The starting design was a 94-residue minibinder against a polymerase nucleotidyl transferase domain-containing protein from a Syntrophomonadaceae bacterium. All structures and binding effects described here came from computation, not experiment.

Target: MAIEHVNTLSEKLLHRFDPVMVLLFGSYAKGNNHMDSGVDLCLVVEAETPEIRQQLEYEIEHFLYSEEDILPVDVIVYSKQEWSENIGDPASFATHILKDGVVLYERQ

Starting binder: DLGFEVFDSYEKKGKVFLVLYSEKTSIARVLVNDEKLAEDVKKALEEYKGKELEIFRLNGFYSIDFETKFLDKPEKRFFLKKLFRLVKRIEKKL

A model of the two together, with the target as the first chain:
């Protein structure tokens, strides 16, 4: 259930939003999901400004909500610049996601 | 003034709750107008955070505050959204 549905969500996100990277993290990445747990996804996207990244985040959330009424999905969205600025700081949330998460897609 | 801003709010059948955040202090605040809901939210947050929390009264509400460590704007919104959904889920179960 979890990984196959997550792969389907990832494929939909790839086609609709063309992200740089998609990662699964949280309880689903650890195999420790519960009925009340949501799927935690991190997307890295091309966005020139924080305002554009935030607008994309709202669009991604709206898309996921309309597609997955049965399984809760929470998403965090970084721009490519925000991601690279945070990776390498061992205290950042982005580094935590990369360390404990599963990369579902990475643009070459 | 601790600089709390409302992130989101909910009202149904006379029960009201709000989630607030203070950039100045990095404290998240849950305000609820129902004592049972406040106790249930407190227990859930203590279980999740692994530390004891307190309920105090604030202008006719029950308040639960806890510290956060948001490193940038994406984390802030992500965590506040999950907090709001937690409170809403608890409210629905009564």
């Amino acid at each position: 259930m979890a990984i196959e549905h997550v792969n389907t969500l990832s494929e939909k996100l790839l086609h609709r939003f063309d992200p740089v990277m998609v990662l699964l993290f949280g309880s689903y990445a650890k195999g420790n999901n519960h009925m009340d747990s949501g799927v935690d996804l991190c997307l890295v996207v091309e966005a020139e400004t924080p305002e554009i990244r935030q607008q994309l985040e709202y669009e991604i959330e709206h898309f996921l909500y309309s597609e997955e009424d049965i399984l809760p999905v929470d998403v965090i969205v970084y721009s490519k610049q925000e991601w690279s600025e945070n990776i390498g700081d061992p205290a950042s949330f982005a580094t935590h996601i990369l360390k404990d998460g599963v990369v579902l897609y990475e643009r070459q | 003034d601790l600089g709390f801003e409302v992130f989101d709010s909910y009202e149904k059948k006379g029960k009201v709750f709000l989630v607030l955040y203070s950039e100045k202090t990095s404290i998240a605040r849950v305000l609820v107008n129902d004592e049972k809901l406040a106790e249930d939210v407190k227990k859930a947050l203590e279980e999740y955070k692994g530390k004891e929390l307190e309920i105090f009264r604030l202008n006719g509400f029950y308040s639960i505050d806890f510290e956060t460590k948001f490193l940038d704007k994406p984390e802030k919104r992500f965590f506040l959204k999950k907090l709001f959904r937690l409170v809403k889920r608890i409210e629905k179960k009564l």

The binder docked through its second helix. Its Phe78 lay against the target's Phe25, Asp40, Asp74, Val75, Ile76 and Phe93, while its Pro74 and Glu75 met the target's Tyr78. The binder's Arg77, Lys81, Lys82 and Arg85 formed salt bridges with acidic target residues. This design was the first reference, the design each mutant had to beat.

## Mutant 1

Lysine 93 to leucine changed a residue near the end of the binding helix that had no stable contact with the target. The mutation seemed to leave predicted affinity intact. Leucine found no partner either, suggesting that this position lay outside the interface, and the reference stayed.

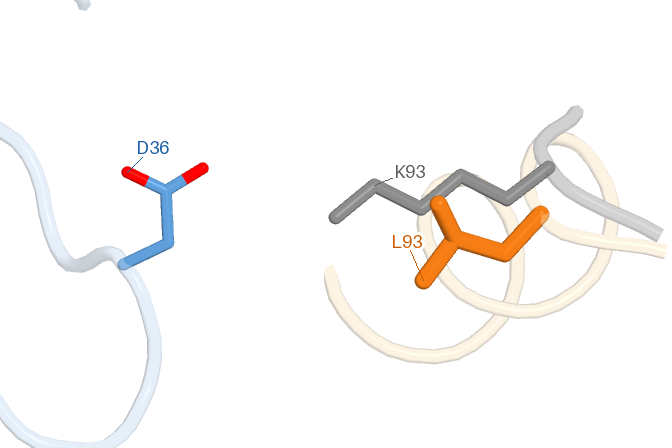
Lysine 93 to leucine near target Asp36, with the old side chain gray, the new one orange and target residues blue. Throughout, dashed lines are the polar contacts of just the one model drawn; only those that persist from model to model count as bonds in the text.

## Mutant 2

Arginine 85 to valine removed a salt bridge to the target's Asp74. Checked in silico, it looked like a wash and was not kept. Valine only grazed that aspartate, but the binder's Lys82 also paired with it, which may have made the arginine dispensable.

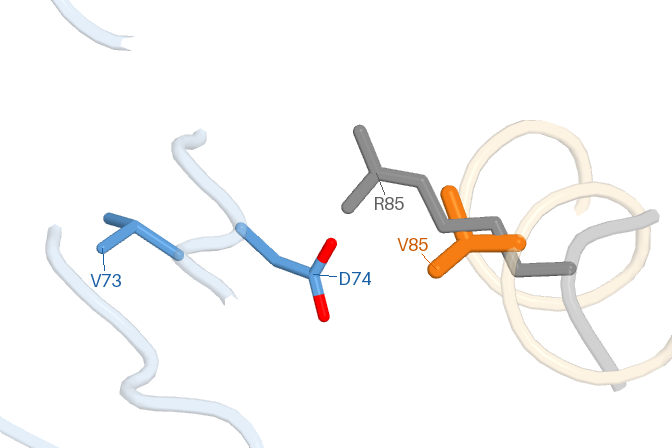
Arginine 85 to valine, with target Val73 and Asp74.

## Mutant 3

Valine 32 to alanine came with glutamate 75 to serine. The valine sat in a strand without lasting target contact; the glutamate hydrogen-bonded to target Tyr78 and packed against it and Phe93. What the pair did to predicted binding was strengthen it greatly, making this the new reference.

Ala32 stayed off the target, and Ser75 kept only the Phe93 contact. The binder's Asp72 now leaned on target Tyr78, and its Arg77 and Lys82 gained packing against target Glu57 and Asp74, respectively. The helix may have settled more snugly, but neither mutation could be credited alone.

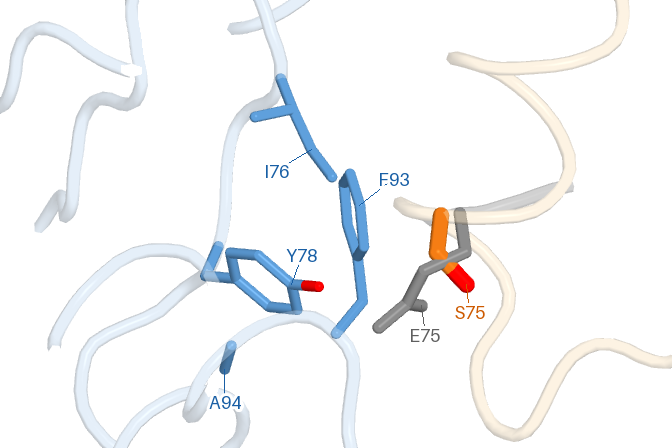
Glutamate 75 to serine, with target Ile76, Tyr78, Phe93 and Ala94.

## Mutant 4

Phenylalanine 78 to arginine and lysine 82 to glutamate altered the ring at the center of the interface and the lysine bridging target Asp40 and Asp74. For predicted binding, the pair was highly detrimental and was discarded. No reliable docking emerged. Putting a charge on a largely hydrophobic patch and an acid beside aspartates could each have contributed.

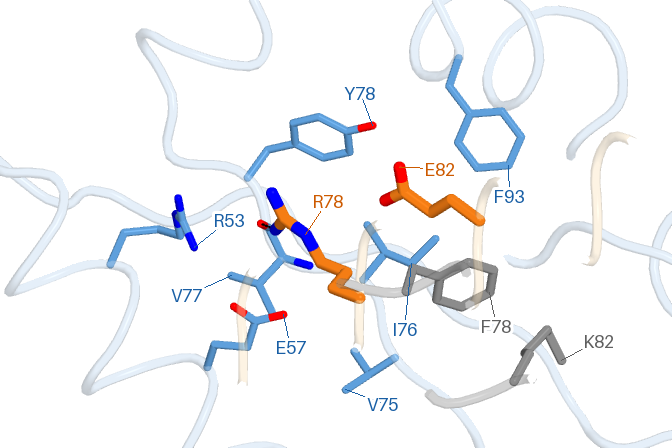
Phenylalanine 78 to arginine and lysine 82 to glutamate, with target residues including Val75, Ile76 and Phe93.

## Mutant 5

Leucine 86 to methionine replaced a residue with no regular target partner, while arginine 89 to leucine removed a salt bridge to target Asp36. With both included, the binder was predicted to track the reference closely, so neither was adopted. Met86 reached target His34 and Met35, and Leu89 brushed Ser37. Either the new packing offset the lost bridge or this edge mattered little.

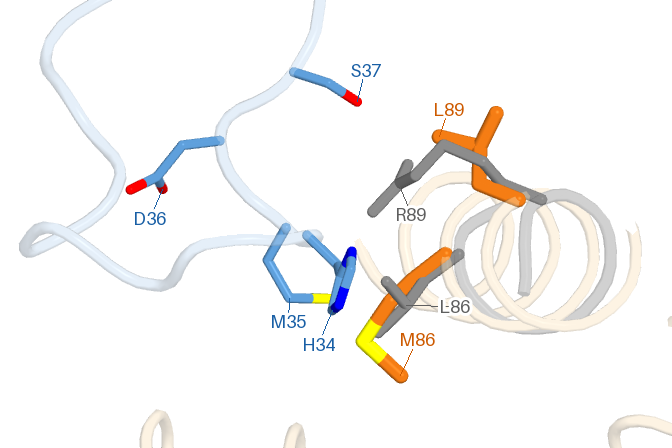
Leucine 86 to methionine and arginine 89 to leucine, with target His34, Met35, Asp36 and Ser37.

## Mutant 6

Proline 74 to arginine was combined with arginine 89 to methionine. The proline had rested on target Arg53, Ile76 and Tyr78, and the arginine had paired with target Asp36. The combination seemed to diminish predicted affinity sharply and was dropped. Its placement was too uncertain to read contacts from. Since mutant 5 had tolerated losing Arg89, a bulky cation near target Arg53 was the likelier cause, though it was not tested alone.

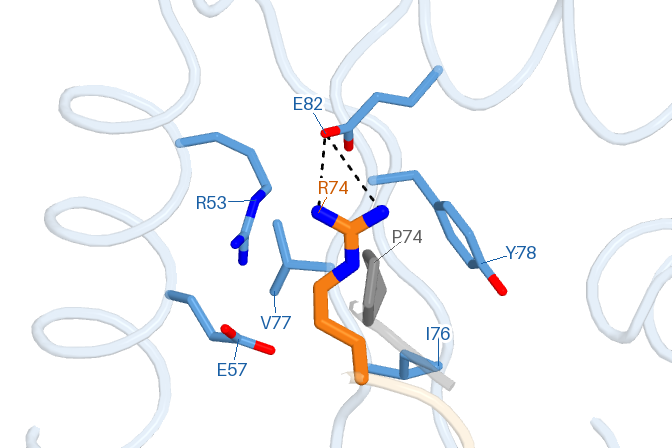
Proline 74 to arginine, with target residues including Arg53, Ile76 and Tyr78.

## Mutant 7

Lysine 82 to glutamate, now on its own, reversed the charge that had paired with target Asp40 and Asp74. In silico it looked like a binder downgrade, and the lysine stayed. Glu82 lay against target Asp36 and close to Asp40 and Asp74, so repulsion probably replaced attraction. The loss was smaller than in mutant 4, implying that Arg78 had added damage there.

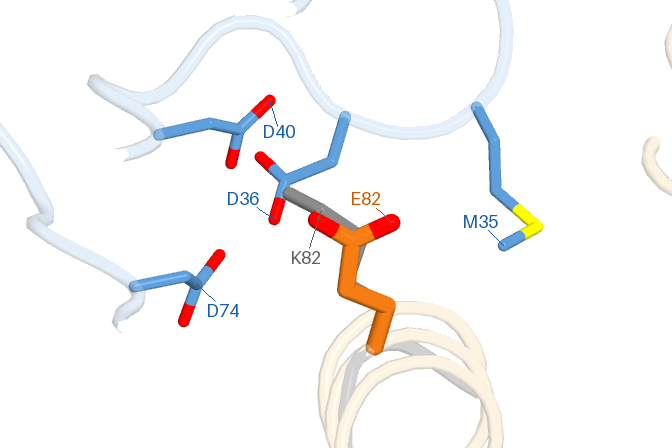
Lysine 82 to glutamate, with target Met35, Asp36, Asp40 and Asp74.

## Mutant 8

Leucine 71 to phenylalanine and lysine 73 to tyrosine placed aromatic rings around the start of the helix. The leucine had packed against target Ala91 and Ser92, while the lysine had just skimmed target Arg53. What they did to modelled binding was weaken it severely, and both were left behind. The binder had no trustworthy position on the target. Crowding was a possible cause, but which ring mattered was unresolved.

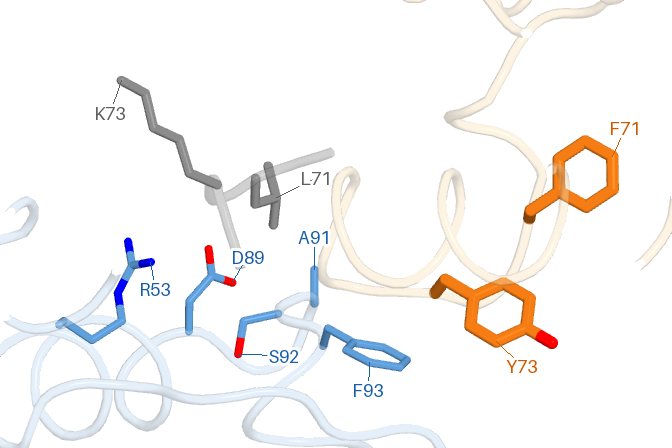
Leucine 71 to phenylalanine and lysine 73 to tyrosine, overlaid on the earlier pose, with target residues including Arg53, Ala91 and Ser92.

## Mutant 9

Arginine 77 to tyrosine replaced a side chain that bridged target Glu57 and Glu61 and packed against Glu57 and Tyr58. For computed binding, it was detrimental, so the arginine remained. Tyr77 touched both glutamates and hydrogen-bonded to Glu61, but a neutral hydroxyl was probably a poor substitute for a positive charge. The binder's Arg89 also lost its bridge to target Asp36.

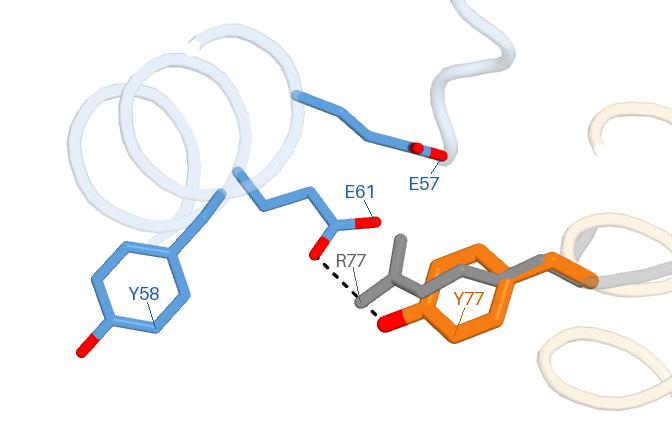
Arginine 77 to tyrosine, with target Glu57, Tyr58 and Glu61.

## Mutant 10

Phenylalanine 78 to proline and arginine 89 to tyrosine removed the central ring and the bridge to target Asp36. As long as both were present, the binder was expected to fall far short of the reference, which stood. No dependable complex was predicted. Proline was the stronger suspect, because it could not cover the same surface and tends to disrupt a helix, but the two effects were not separated.

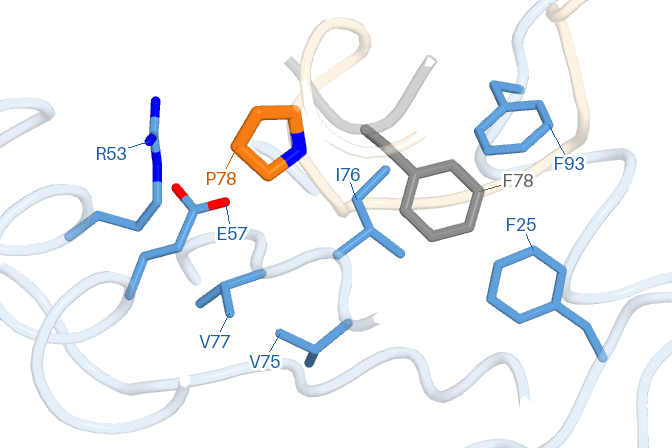
Phenylalanine 78 to proline, overlaid on the earlier pose, with target residues including Phe25, Val75, Ile76 and Phe93.

## Mutant 11

Lysine 73 to arginine and lysine 82 to arginine both preserved charge. The first lysine had scarcely reached target Arg53; the second bridged target Asp40 and Asp74. The pair seemed to diminish predicted affinity and was not retained.

Arg73 remained marginal, while Arg82 paired with target Asp36 and Asp40, letting go of Asp74. The binder's Arg89 lost Asp36, and its Leu71 and Pro74 lost target Ser92 and Arg53, respectively. The larger cation may have fitted the acidic cluster less well, although Arg73 could have contributed.

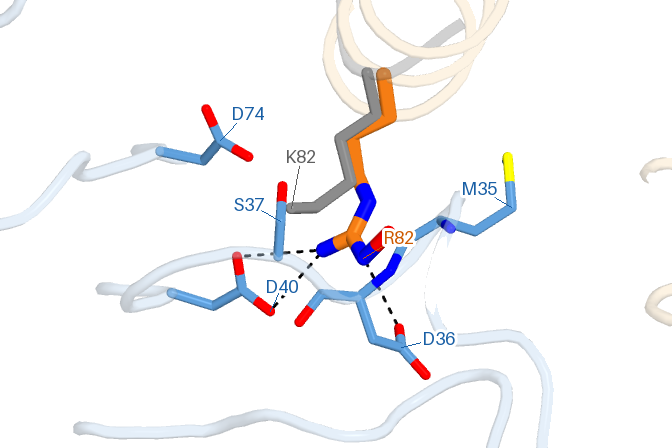
Lysine 82 to arginine, with target residues including Asp36, Asp40 and Asp74.

## Mutant 12

Aspartate 72 to asparagine neutralized a loop residue that hydrogen-bonded to target Tyr78 and packed against it and Asn86. Checked computationally, it looked like a downgrade, and the aspartate stayed. The binder shifted, with Asn72 bonding to the backbone of target Ala91 instead. Its Pro74 lost target Arg53 and Ile76, and its Arg77 approached the like-charged Arg53. The carboxylate may have helped seat this end of the helix.

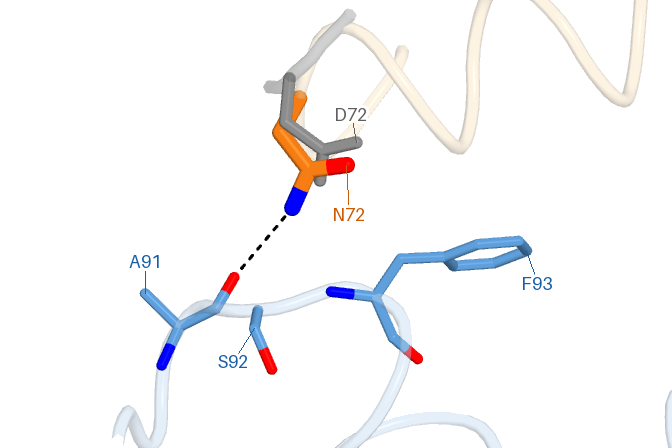
Aspartate 72 to asparagine, with the old binder overlaid on the new pose and target Ala91, Ser92 and Phe93.

## Mutant 13

Proline 74 to aspartate came with serine 75 to glutamate, which restored the original residue there. The proline had touched target Arg53, Ile76 and Tyr78, and the serine target Phe93. What the pair did to predicted binding was strengthen it, and this became the reference.

The pose moved. The binder's Asp74 hydrogen-bonded to target Tyr78 and packed against it and Phe93, while Glu75 also lay on Phe93. The binder's Asp72 left Tyr78 to bond with the Phe93 backbone. This rearrangement apparently outweighed bringing the binder's Arg77 near target Arg53. Acidic residues also generally stabilize a helix's first turn, though neither mutation was isolated.

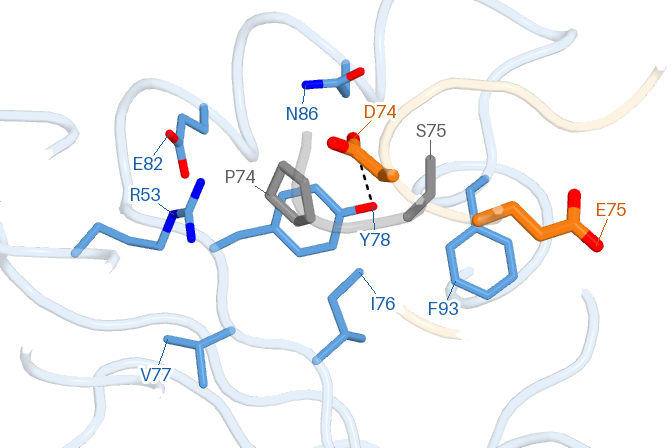
Proline 74 to aspartate and serine 75 to glutamate, with target residues including Arg53, Tyr78 and Phe93.

## Mutant 14

Lysine 51 to glutamate reversed a charge in a binder loop that had no persistent target contact. For predicted binding, it was beneficial, and it was carried into the new reference. Glu51 did not engage the target either. The binder's Leu71 gained packing against target Phe93 and His96, while its Arg89 lost target Val73 and Asp74. The contacts did not explain how this distant mutation helped.

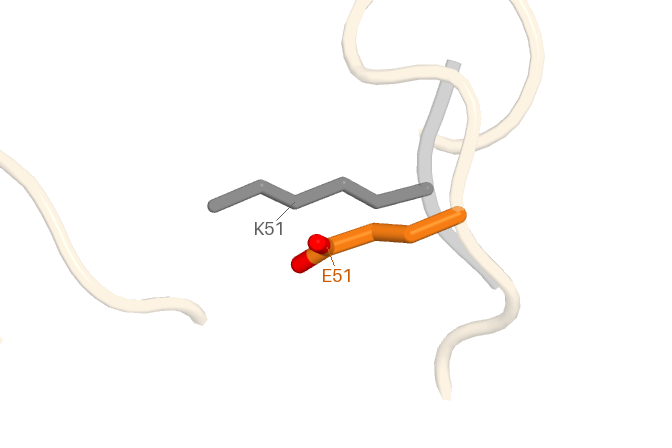
Lysine 51 to glutamate, with the old binder overlaid on the new pose and no target residue close enough to draw.

## Mutant 15

Phenylalanine 78 to leucine shrank the central side chain, and arginine 85 to valine removed one that now packed against target Tyr65 and bridged Glu68. With these included, the binder was expected to underperform the reference, so both were rejected.

Leu78 retained only target Phe25 and Phe93, and Val85 hardly reached target Asp74. Incomplete filling of the central patch was a plausible cause. However, Val85 had been neutral only in an earlier pose, so it could have shared the cost.

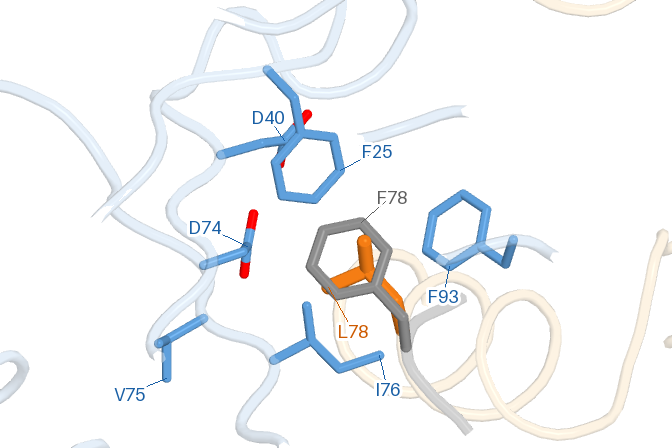
Phenylalanine 78 to leucine, with target Phe25, Asp40, Asp74, Val75, Ile76 and Phe93.

## Mutant 16

Aspartate 72 to threonine accompanied arginine 77 to tryptophan. The aspartate had bonded to the backbone of target Phe93. The arginine, though near target Arg53, had bridged Glu57, packed against Ile76 and bonded to the Val77 backbone. The pair seemed to diminish predicted affinity greatly and was discarded.

Thr72 only grazed target Ala91 and Phe93, and Trp77 held no stable contact. The binder's Leu71 also came away from target Phe93 and His96. Losing both charged anchors probably loosened this region, consistent with mutants 9 and 12.

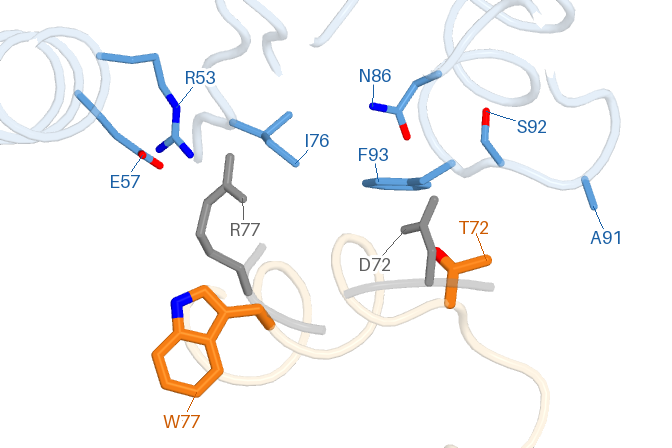
Aspartate 72 to threonine and arginine 77 to tryptophan, with target residues including Glu57, Ile76, Ala91 and Phe93.

## What the predictions favored

The best design was mutant 14, carrying valine 32 to alanine, lysine 51 to glutamate and proline 74 to aspartate. It had a confidently modelled interface and was predicted to bind far better than the start.

Final binder: DLGFEVFDSYEKKGKVFLVLYSEKTSIARVLANDEKLAEDVKKALEEYKGEELEIFRLNGFYSIDFETKFLDKDEKRFFLKKLFRLVKRIEKKL

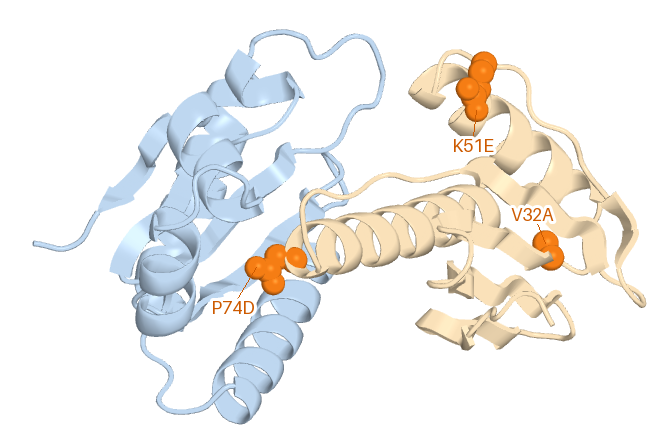
The final complex, with the target pale blue, the binder pale orange and side chains that differ from the start as orange spheres.

The predictions favored a helix centered on Phe78, covering the target's Phe25, Val75, Ile76 and Phe93. Positive binder residues flanked it: Arg77 facing target Glu57, Lys82 facing target Asp40 and Asp74, and the untested Lys81 facing target Glu57 and Glu61. Around the helix's start, they favored Leu71 and the acidic Asp72, Asp74 and Glu75, gathered against target Tyr78, Phe93 and His96. Binder positions 85, 86, 89 and 93 tolerated substitution, at least in the earlier poses.

The changes to avoid were an acid at binder position 82, an aromatic at 77 and loss of the carboxylate at 72. On evidence from paired mutations only, the predictions also disfavored replacing Phe78, arginine at 74, arginines at 73 and 82, and rings at 71 and 73.